Mutations in a minibinder against a Bradyrhizobium cyclase domain protein

The target is an adenylate/guanylate cyclase domain-containing protein from Bradyrhizobium, and the sequence used may cover just one domain.

Target sequence: MEQEQPVRVGRRLSAIVAADVAGYSRLMGLDEVGTVRTLREHRAVIDVIVARHGGRLVKTIGDGVLLEFPSVVDAVECAVAVQAAMAQRNEGVPVDRRMLFRIGVNLGDILIDGDDILGDGVNVAARLEGIAEPGGICISSSAYEQVRGKVTVEFT

Starting binder, 85 residues: MRRRRFPRIQAIQVEGGIVVQFEVDAEENIAYIAVIDKDLNILEFYEAEIESEEELEEIERKFEEILRRYGVNPRNLVKEIRVRR

Folding the sequences together gives this model.
């Protein structure tokens, strides 16, 4: 007499961050072993920064990550800290070999699926990541409206 | 593999702001250990291919050895495996 699962779809408004490596295939073509090692080292550092800002790793997607934060201010500050740390780690690396991340930040509704998150809020963050410049951060208008006046970063 | 002894990603903060991390990528069959200081310098980094249970156990023992070097009793980690990520 069991269980079935009633499908219970939880929802919440959440701060979502999507990040991946610009030009990953090109870097892999130049040095496969070195690129994989560099990604793993950067990811270890990123994980520390994410934890410091109260975020969690939802999942990895190839060379990218999907993160969730309880506060969009924390998410934006984390994204800025990540890009600063990556810039520091790229010092001394030839420009054509640097691993640069693109980061998208959205505040939006998500569907909760266990430890995973789904839905339009996630899709928007992924699209923003895809259009961000290498080494840059792109945020949605909803995220911008919530952080303007609360963080000390310049927006363009 | 879903039946490993430690979560796929585990990070333990130790004294001095140092973090010891363990990650298993089951899709790539690789595990990593990273030790990172408070200024985000990587102090130690180990990776290993894990194609068998013996190889997974070996890298898990390495992780425990590192934790003990940083003053953490690995038995305490078992009590925390249900912590929300």
């Amino acid at each position: 007499m069991e269980q079935e699962q009633p499908v219970r779809v939880g929802r919440r408004l959440s701060a979502i961050v999507a990040a991946d490596v610009a030009g990953y295939s090109r870097l892999m073509g130049l040095d496969e072993v070195g690129t994989v090692r560099t990604l793993r080292e950067h990811r270890a550092v990123i994980d520390v920064i994410v934890a410091r800002h109260g975020g969690r790793l939802v999942k990895t997607i190839g060379d990218g990550v999907l993160l969730e934060f309880p506060s969009v201010v924390d998410a934006v500050e984390c994204a800025v800290a990540v890009q600063a740390a990556m810039a520091q780690r790229n010092e001394g690396v030839p420009v054509d070999r640097r691993m640069l991340f693109r980061i998208g930040v959205n505040l939006g509704d998500i569907l909760i699926d266990g430890d995973d998150i789904l839905g339009d809020g996630v899709n928007v963050a992924a699209r923003l990541e895809g259009i961000a410049e290498p080494g840059g951060i792109c945020i949605s208008s909803s995220a911008y409206e919530q952080v303007r006046g609360k963080v000390t970063v310049e927006f363009t | 593999m879903r039946r490993r002894r430690f979560p796929r990603i585990q990070a333990i903060q130790v004294e001095g702001g140092i973090v010891v991390q363990f990650e298993v990528d089951a899709e790539e069959n690789i595990a990593y250990i990273a030790v990172i200081d408070k200024d985000l310098n990587i102090l130690e980094f180990y990776e290993a291919e894990i194609e068998s249970e013996e190889e997974l156990e070996e890298i898990e023992r390495k992780f425990e050895e590192i934790l003990r070097r940083y003053g953490v009793n690995p038995r305490n980690l078992v009590k925390e495996i249900r912590v929300r990520r």

The site centres on a target helix with a nonpolar patch (A44, V45, V48, I49) among charged residues (R37, R40, E41, R43, D47, R52). Nearby are a strand (L57 to T60) and an acidic loop (D115, D116). The starting binder meets the helix with its second, third and fourth strands and an intervening loop.

All structures and effects come from comparing predicted complexes, and none is measured. Each step mutates the reference, meaning the best binder so far, and is judged against it.

Step 1. V19D/Q21Y is predicted to diminish binding. In the reference, the binder's V19 rests against target V48, while Q21 lies over target A44 and hydrogen-bonds to its backbone. The variant cannot be placed reliably, so its contacts are unknown. A charge beside V48 and a bulky ring over A44 could each be responsible. Neither mutation is kept.

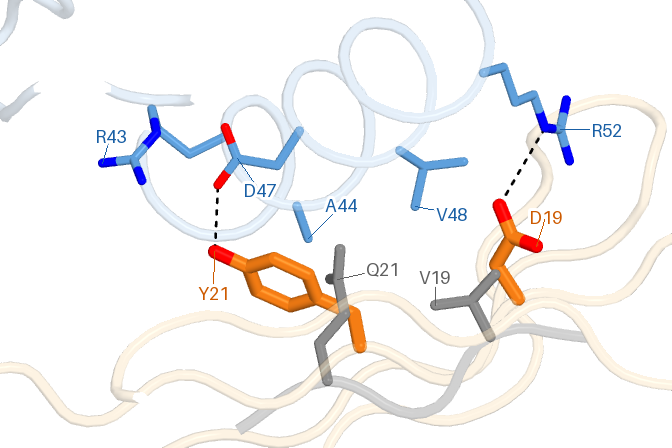
Q21Y and V19D near target A44, D47 and V48, with old side chains gray, new ones orange and target residues blue. Only one of the repeated predictions is pictured each time, with dashes for its possible hydrogen bonds; the description keeps to bonds found in a majority of the models.

Step 2. Q21L/R84Q underperforms in silico and is discarded. Leucine lacks the amide with which Q21 bonds to the backbone of target A44, and glutamine cannot reproduce the salt bridge from the binder's R84 to target D115. The placement is again uncertain, and the two effects cannot be separated.

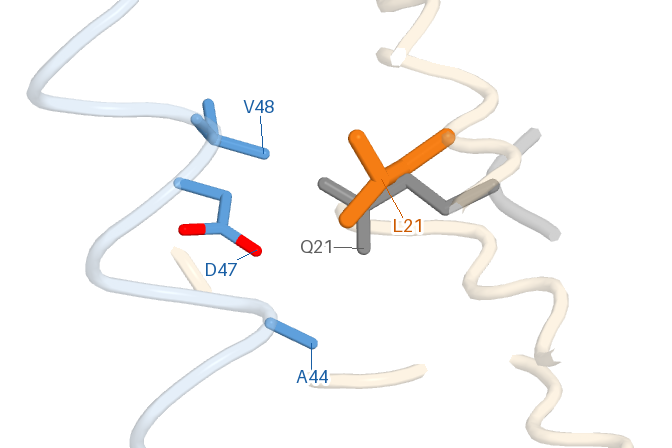
Q21L near target A44, D47 and V48.

Step 3. K38R leaves predicted binding essentially unchanged, and lysine stays. This binder loop residue hydrogen-bonds to target R52 through its backbone, which arginine does equally well.

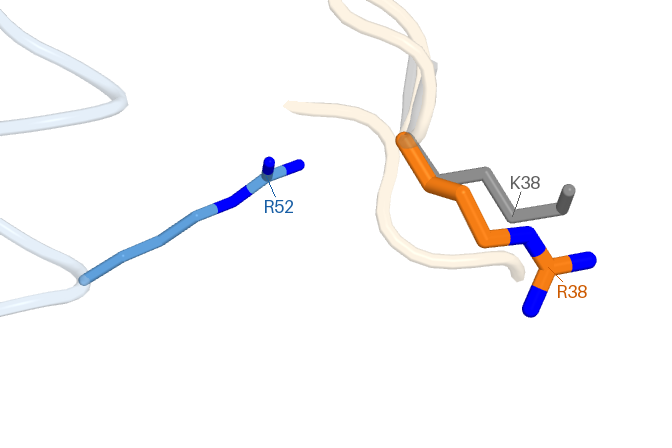
K38R beside target R52.

Step 4. With I12V/E23Y the modelled interaction gets stronger, and the variant becomes the reference. On the binder's second strand, E23 forms a salt bridge with target R43 but sits close to the like charge of target D47. Tyrosine hydrogen-bonds to R43 without that repulsion, and the binder's Y32 gains contact with target A44 and a hydrogen bond to D47. Position 12 has no lasting contact either way, so E23Y is the likelier cause, although it is not tested alone.

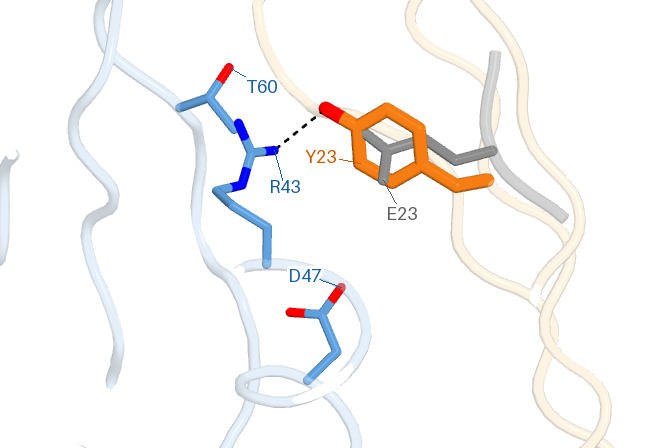
E23Y with target R43, D47 and T60.

Step 5. K38V makes no appreciable difference in silico and is not adopted. The backbone bond to target R52 survives with a short, uncharged side chain, suggesting that the lysine's charge contributes little.

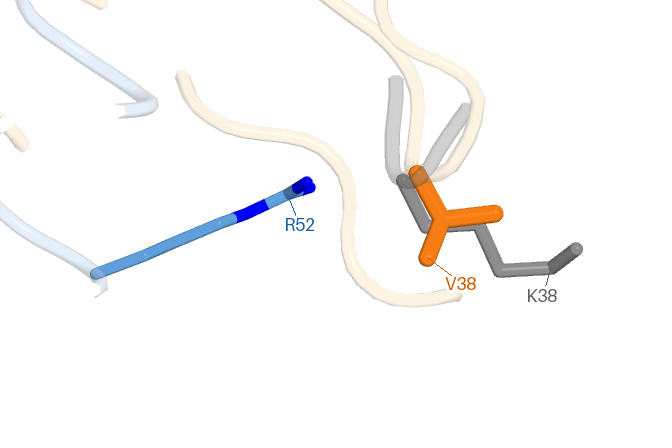
K38V beside target R52.

Step 6. R5K/R84Q is a large predicted loss and is dropped. In the current reference, the binder's R5 only grazes target K59 and T60, and R84 no longer has a consistent partner. The variant has no dependable binding position, and such marginal contacts do not explain why.

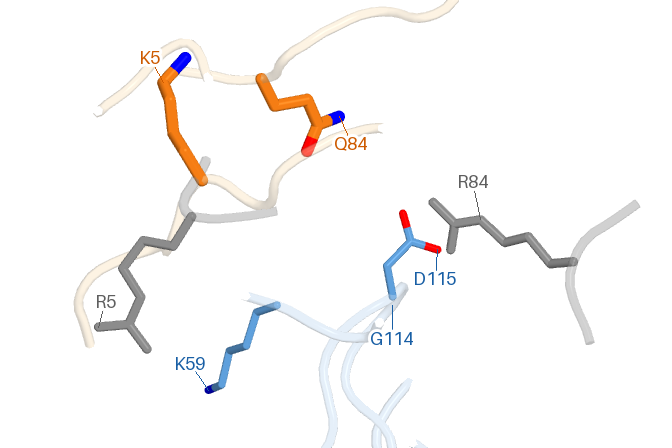
R84Q and R5K, laid onto the earlier design's pose, with target K59, G114 and D115.

Step 7. A26L performs much like the reference in silico, so alanine remains. Neither side chain at this binder loop position reaches the target consistently.

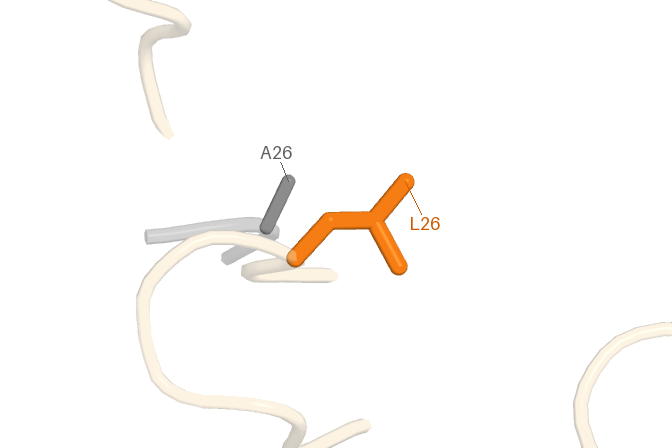
A26L, with no target residue close enough to be drawn.

Step 8. A11L/V83L is predicted to boost binding, and both mutations are carried forward. On the binder's first strand, L11 lightly brushes target D47 and A51, where alanine has no regular contact. Position 83 stays out of the interface. Elsewhere, Y32 loses its bond to target D47, while the binder's R4 forms a salt bridge with target D116 and lies against K59 despite their like charges. The benefit may be partly indirect and cannot be assigned to either leucine.

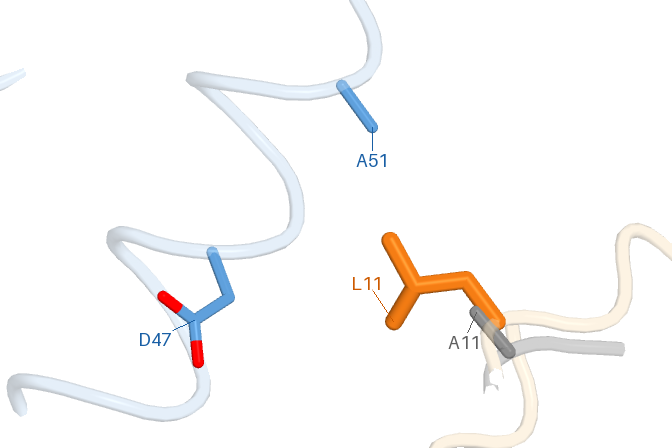
A11L near target D47 and A51.

Step 9. I9D/K38Y is a poorer predicted binder and is set aside. The binder's I9 nestles against target D47 and L57, whereas aspartate engages neither. Y38 keeps the backbone bond to target R52. Y32 regains its bond to D47, but R4 leaves target K59 and D116. Since position 38 has tolerated other changes, the likelier cause is an acid replacing a hydrophobic group next to the target's own aspartate.

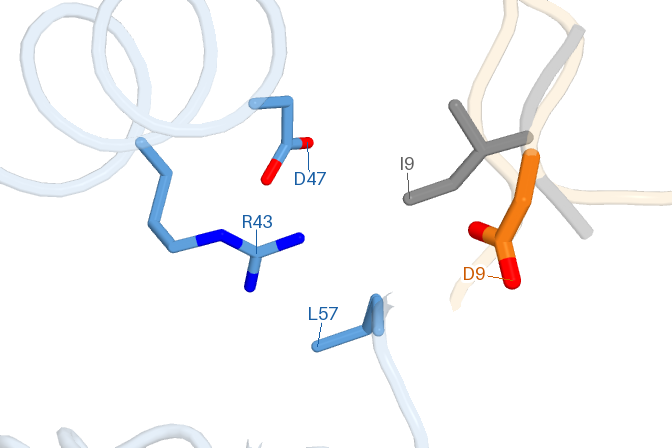
I9D with target R43, D47 and L57.

Step 10. The modelled interaction gets weaker with Y23H/R82K, which is not retained. The binder's Y23 by now only skims target R43, D47 and T60, and the smaller histidine skims D47 alone. Position 82 has no regular partner before or after. The binder repositions, gaining a salt bridge from E28 to target R40 but losing the R4 contacts. Tyrosine's longer reach may help to seat the sheet.

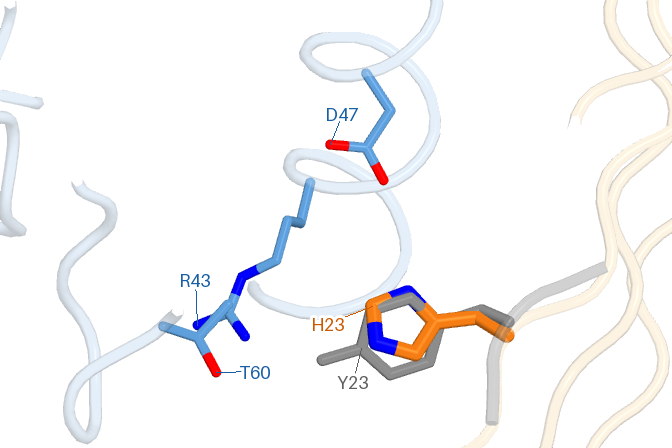
Y23H with target R43, D47 and T60.

Step 11. Q21M/K38E/L40M/F45T underperforms severely in silico and is rejected. It alters the binder's Q21 over target A44, residue 38 at target R52, L40 against target V45, V48, I49 and R52, and F45 against target R37, R40 and E41. No trustworthy arrangement emerges. Losing the Q21 amide or the broad F45 ring could be costly, but no single mutation can be blamed.

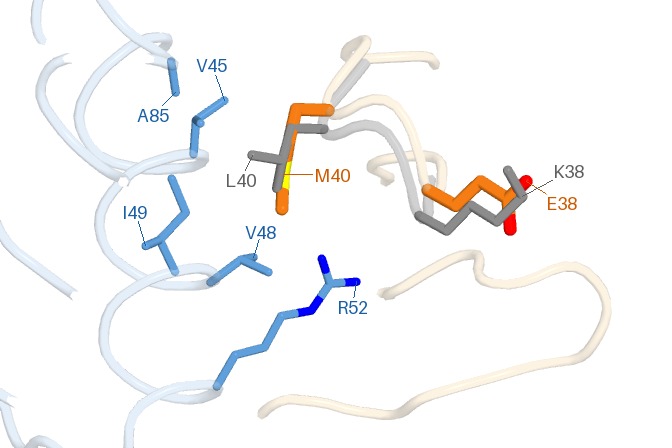
L40M and K38E with target V45, V48, I49, R52 and A85.

Step 12. I9V/A34I/I36V/D37P gives a predicted loss, and the reference stands. On the binder's third strand, I34 presses against target R40 and A44, where alanine only brushes A44, but V36 keeps just A44 and V48 and gives up V45. V9 loses target D47 and L57, and P37 is as marginal at target R52 as the aspartate. The binder moves, bringing L11 closer to D47 and detaching R4. The added contacts apparently do not offset those lost.

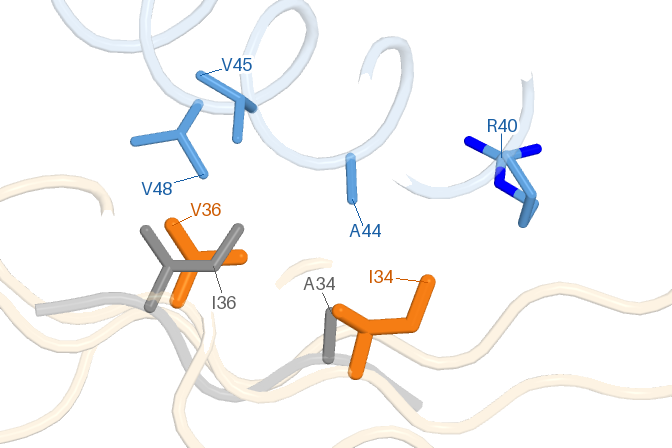
I36V and A34I with target R40, A44, V45 and V48.

Step 13. L11K/R84L is predicted to diminish binding sharply and goes no further. K11 makes fuller contact with target D47 and A51 than leucine does, and position 84 stays unengaged. However, the binder's R4 no longer lies against target K59, and R5 loses backbone pairing with target T60 and a bond to the G62 backbone. The local contacts do not account for so large an effect.

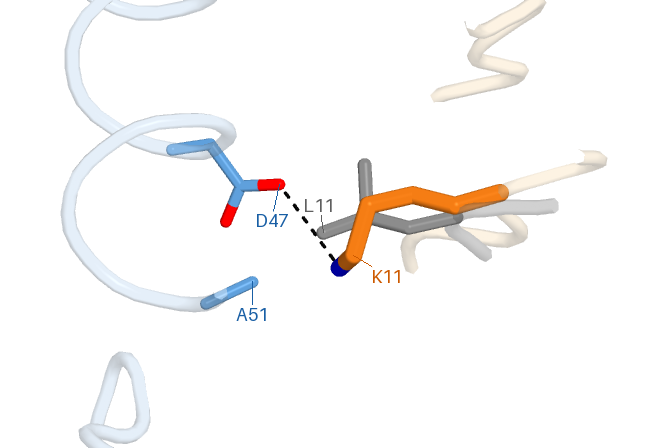
L11K near target D47 and A51.

Step 14. R2K/R4S/I9V/E47A is predicted to bind about as well as the reference and is not taken up. Binder position 2 loses a faint contact with target I61, and position 4 loses K59 and D116. A47 merely grazes target R40, where glutamate forms salt bridges with R37 and R40. The binder settles differently and R5 releases target T60 and G62, although V9 this time holds D47 and L57. The neutral result is unexplained, but suggests that the N-terminal arginine contacts are not indispensable.

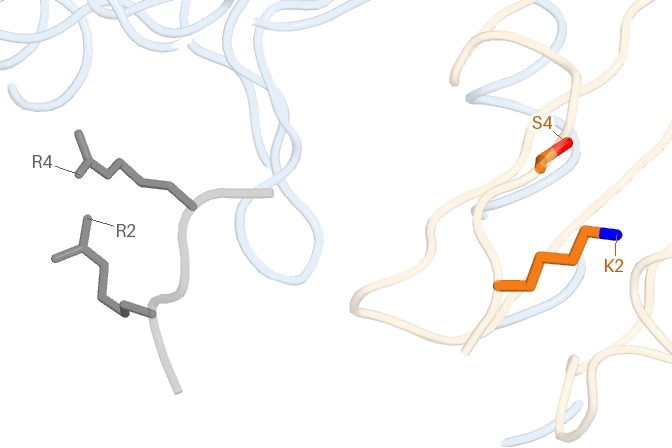
R4S and R2K, with the old binder laid onto the new pose and no target residue close enough to be drawn.

Step 15. R3T/R5Y weakens the modelled interaction and is abandoned. The binder's R3 brushes target T60, I61 and G62, and threonine brushes only T60. Y5 preserves backbone pairing with T60 but lacks the arginine's additional hydrogen bonds to T60 and the G62 backbone. Those bonds may help in this arrangement, although step 14 loses them with no net cost.

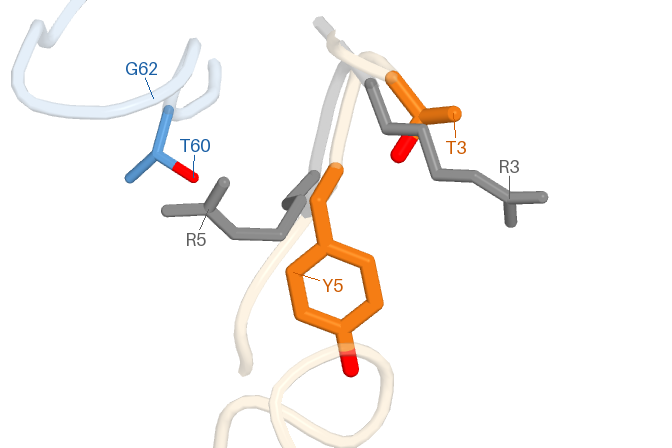
R5Y and R3T with target T60 and G62.

Step 16. R5Q/I9N/L11K/L40I is a much poorer predicted binder, and none of it is kept. As the binder reorients, N9 and Q21 hydrogen-bond to target D47 and K11 forms a salt bridge with it. Against this, position 9 loses target L57, Q5 and R4 disengage, and I40 retains target V45 and I49 but not V48 or R52. New polar bonds seem a poor exchange for the lost packing and N-terminal contacts.

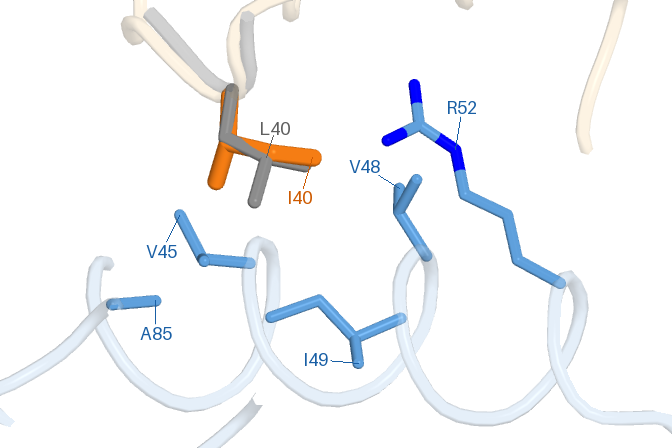
L40I with target V45, V48, I49, R52 and A85.

Step 17. Y32W outperforms the reference in silico and replaces it. On the binder's third strand, tyrosine covers only target A44, while tryptophan spans R40, R43 and A44. The larger ring plausibly fills the space above the small alanine and lies well against the arginine side chains. The binder's F6 also gains target D115, while R4 loses its salt bridge to D116 and R5 its bonds to T60. Here the predicted gain belongs to a single mutation.

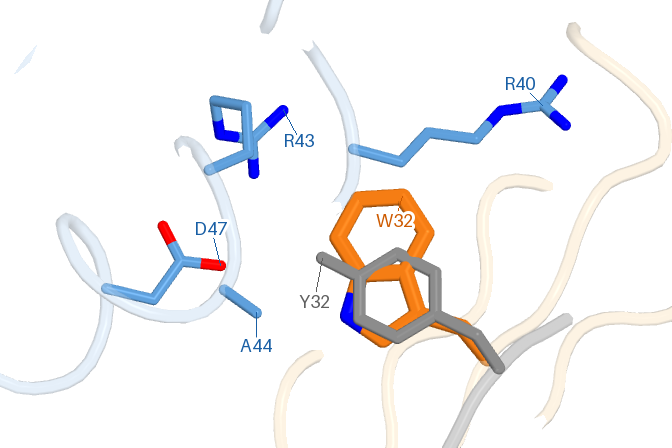
Y32W with target R40, R43, A44 and D47.

Step 18. K38E/E47D/V78P/E80D yields a predicted gain and is adopted. On the binder's fourth strand, the shorter D47 keeps the salt bridge to target R40 and now also rests against it, while the binder's E49 forms another salt bridge to the same arginine. E38 preserves the backbone bond to target R52, and positions 78 and 80 have no persistent contact. Better charge pairing around R40 is a reasonable explanation, but no mutation is isolated.

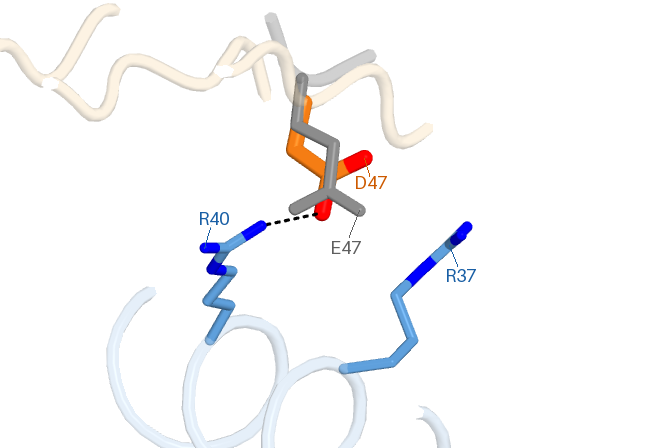
E47D with target R37 and R40.

The step 18 variant is the best design overall. It carries A11L/I12V/E23Y/Y32W/K38E/E47D/V78P/E80D/V83L and is a far better predicted binder than the start, with a confidently modelled interface.

Final binder: MRRRRFPRIQLVQVEGGIVVQFYVDAEENIAWIAVIDEDLNILEFYDAEIESEEELEEIERKFEEILRRYGVNPRNLPKDIRLRR

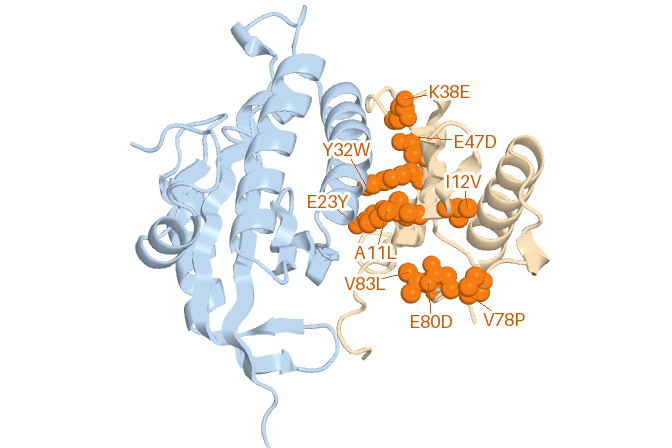
The final complex, with the target pale blue, the binder pale orange and side chains that differ from the start shown as orange spheres.

The predictions favor hydrophobic cover for the target's helix, supplied by binder I36, L40 and I42 across the patch from A44 to I49, and by I9 at target L57. They favor aromatic side chains along the target's arginines: W32 most clearly, with Y23 at R43 and F45 at R37 and R40. Acids at binder positions 47 and 49 complement target R40, and Q21 offers an amide to the A44 backbone. At the edge, binder F6, P7 and R8 meet the target's strand and acidic loop, and D25 bonds to target T60. Position 38 works through its backbone and accepts varied side chains.

The predictions argue against acids at binder positions 9, 19 and 23, near target D47 and V48, and against replacing Q21, shortening I36, altering L40 or F45, or placing lysine at 11. Changes at R5 and R84 also accompany predicted losses, although neither is among the final contacts. All these cautions rest on combined mutations, so each is provisional.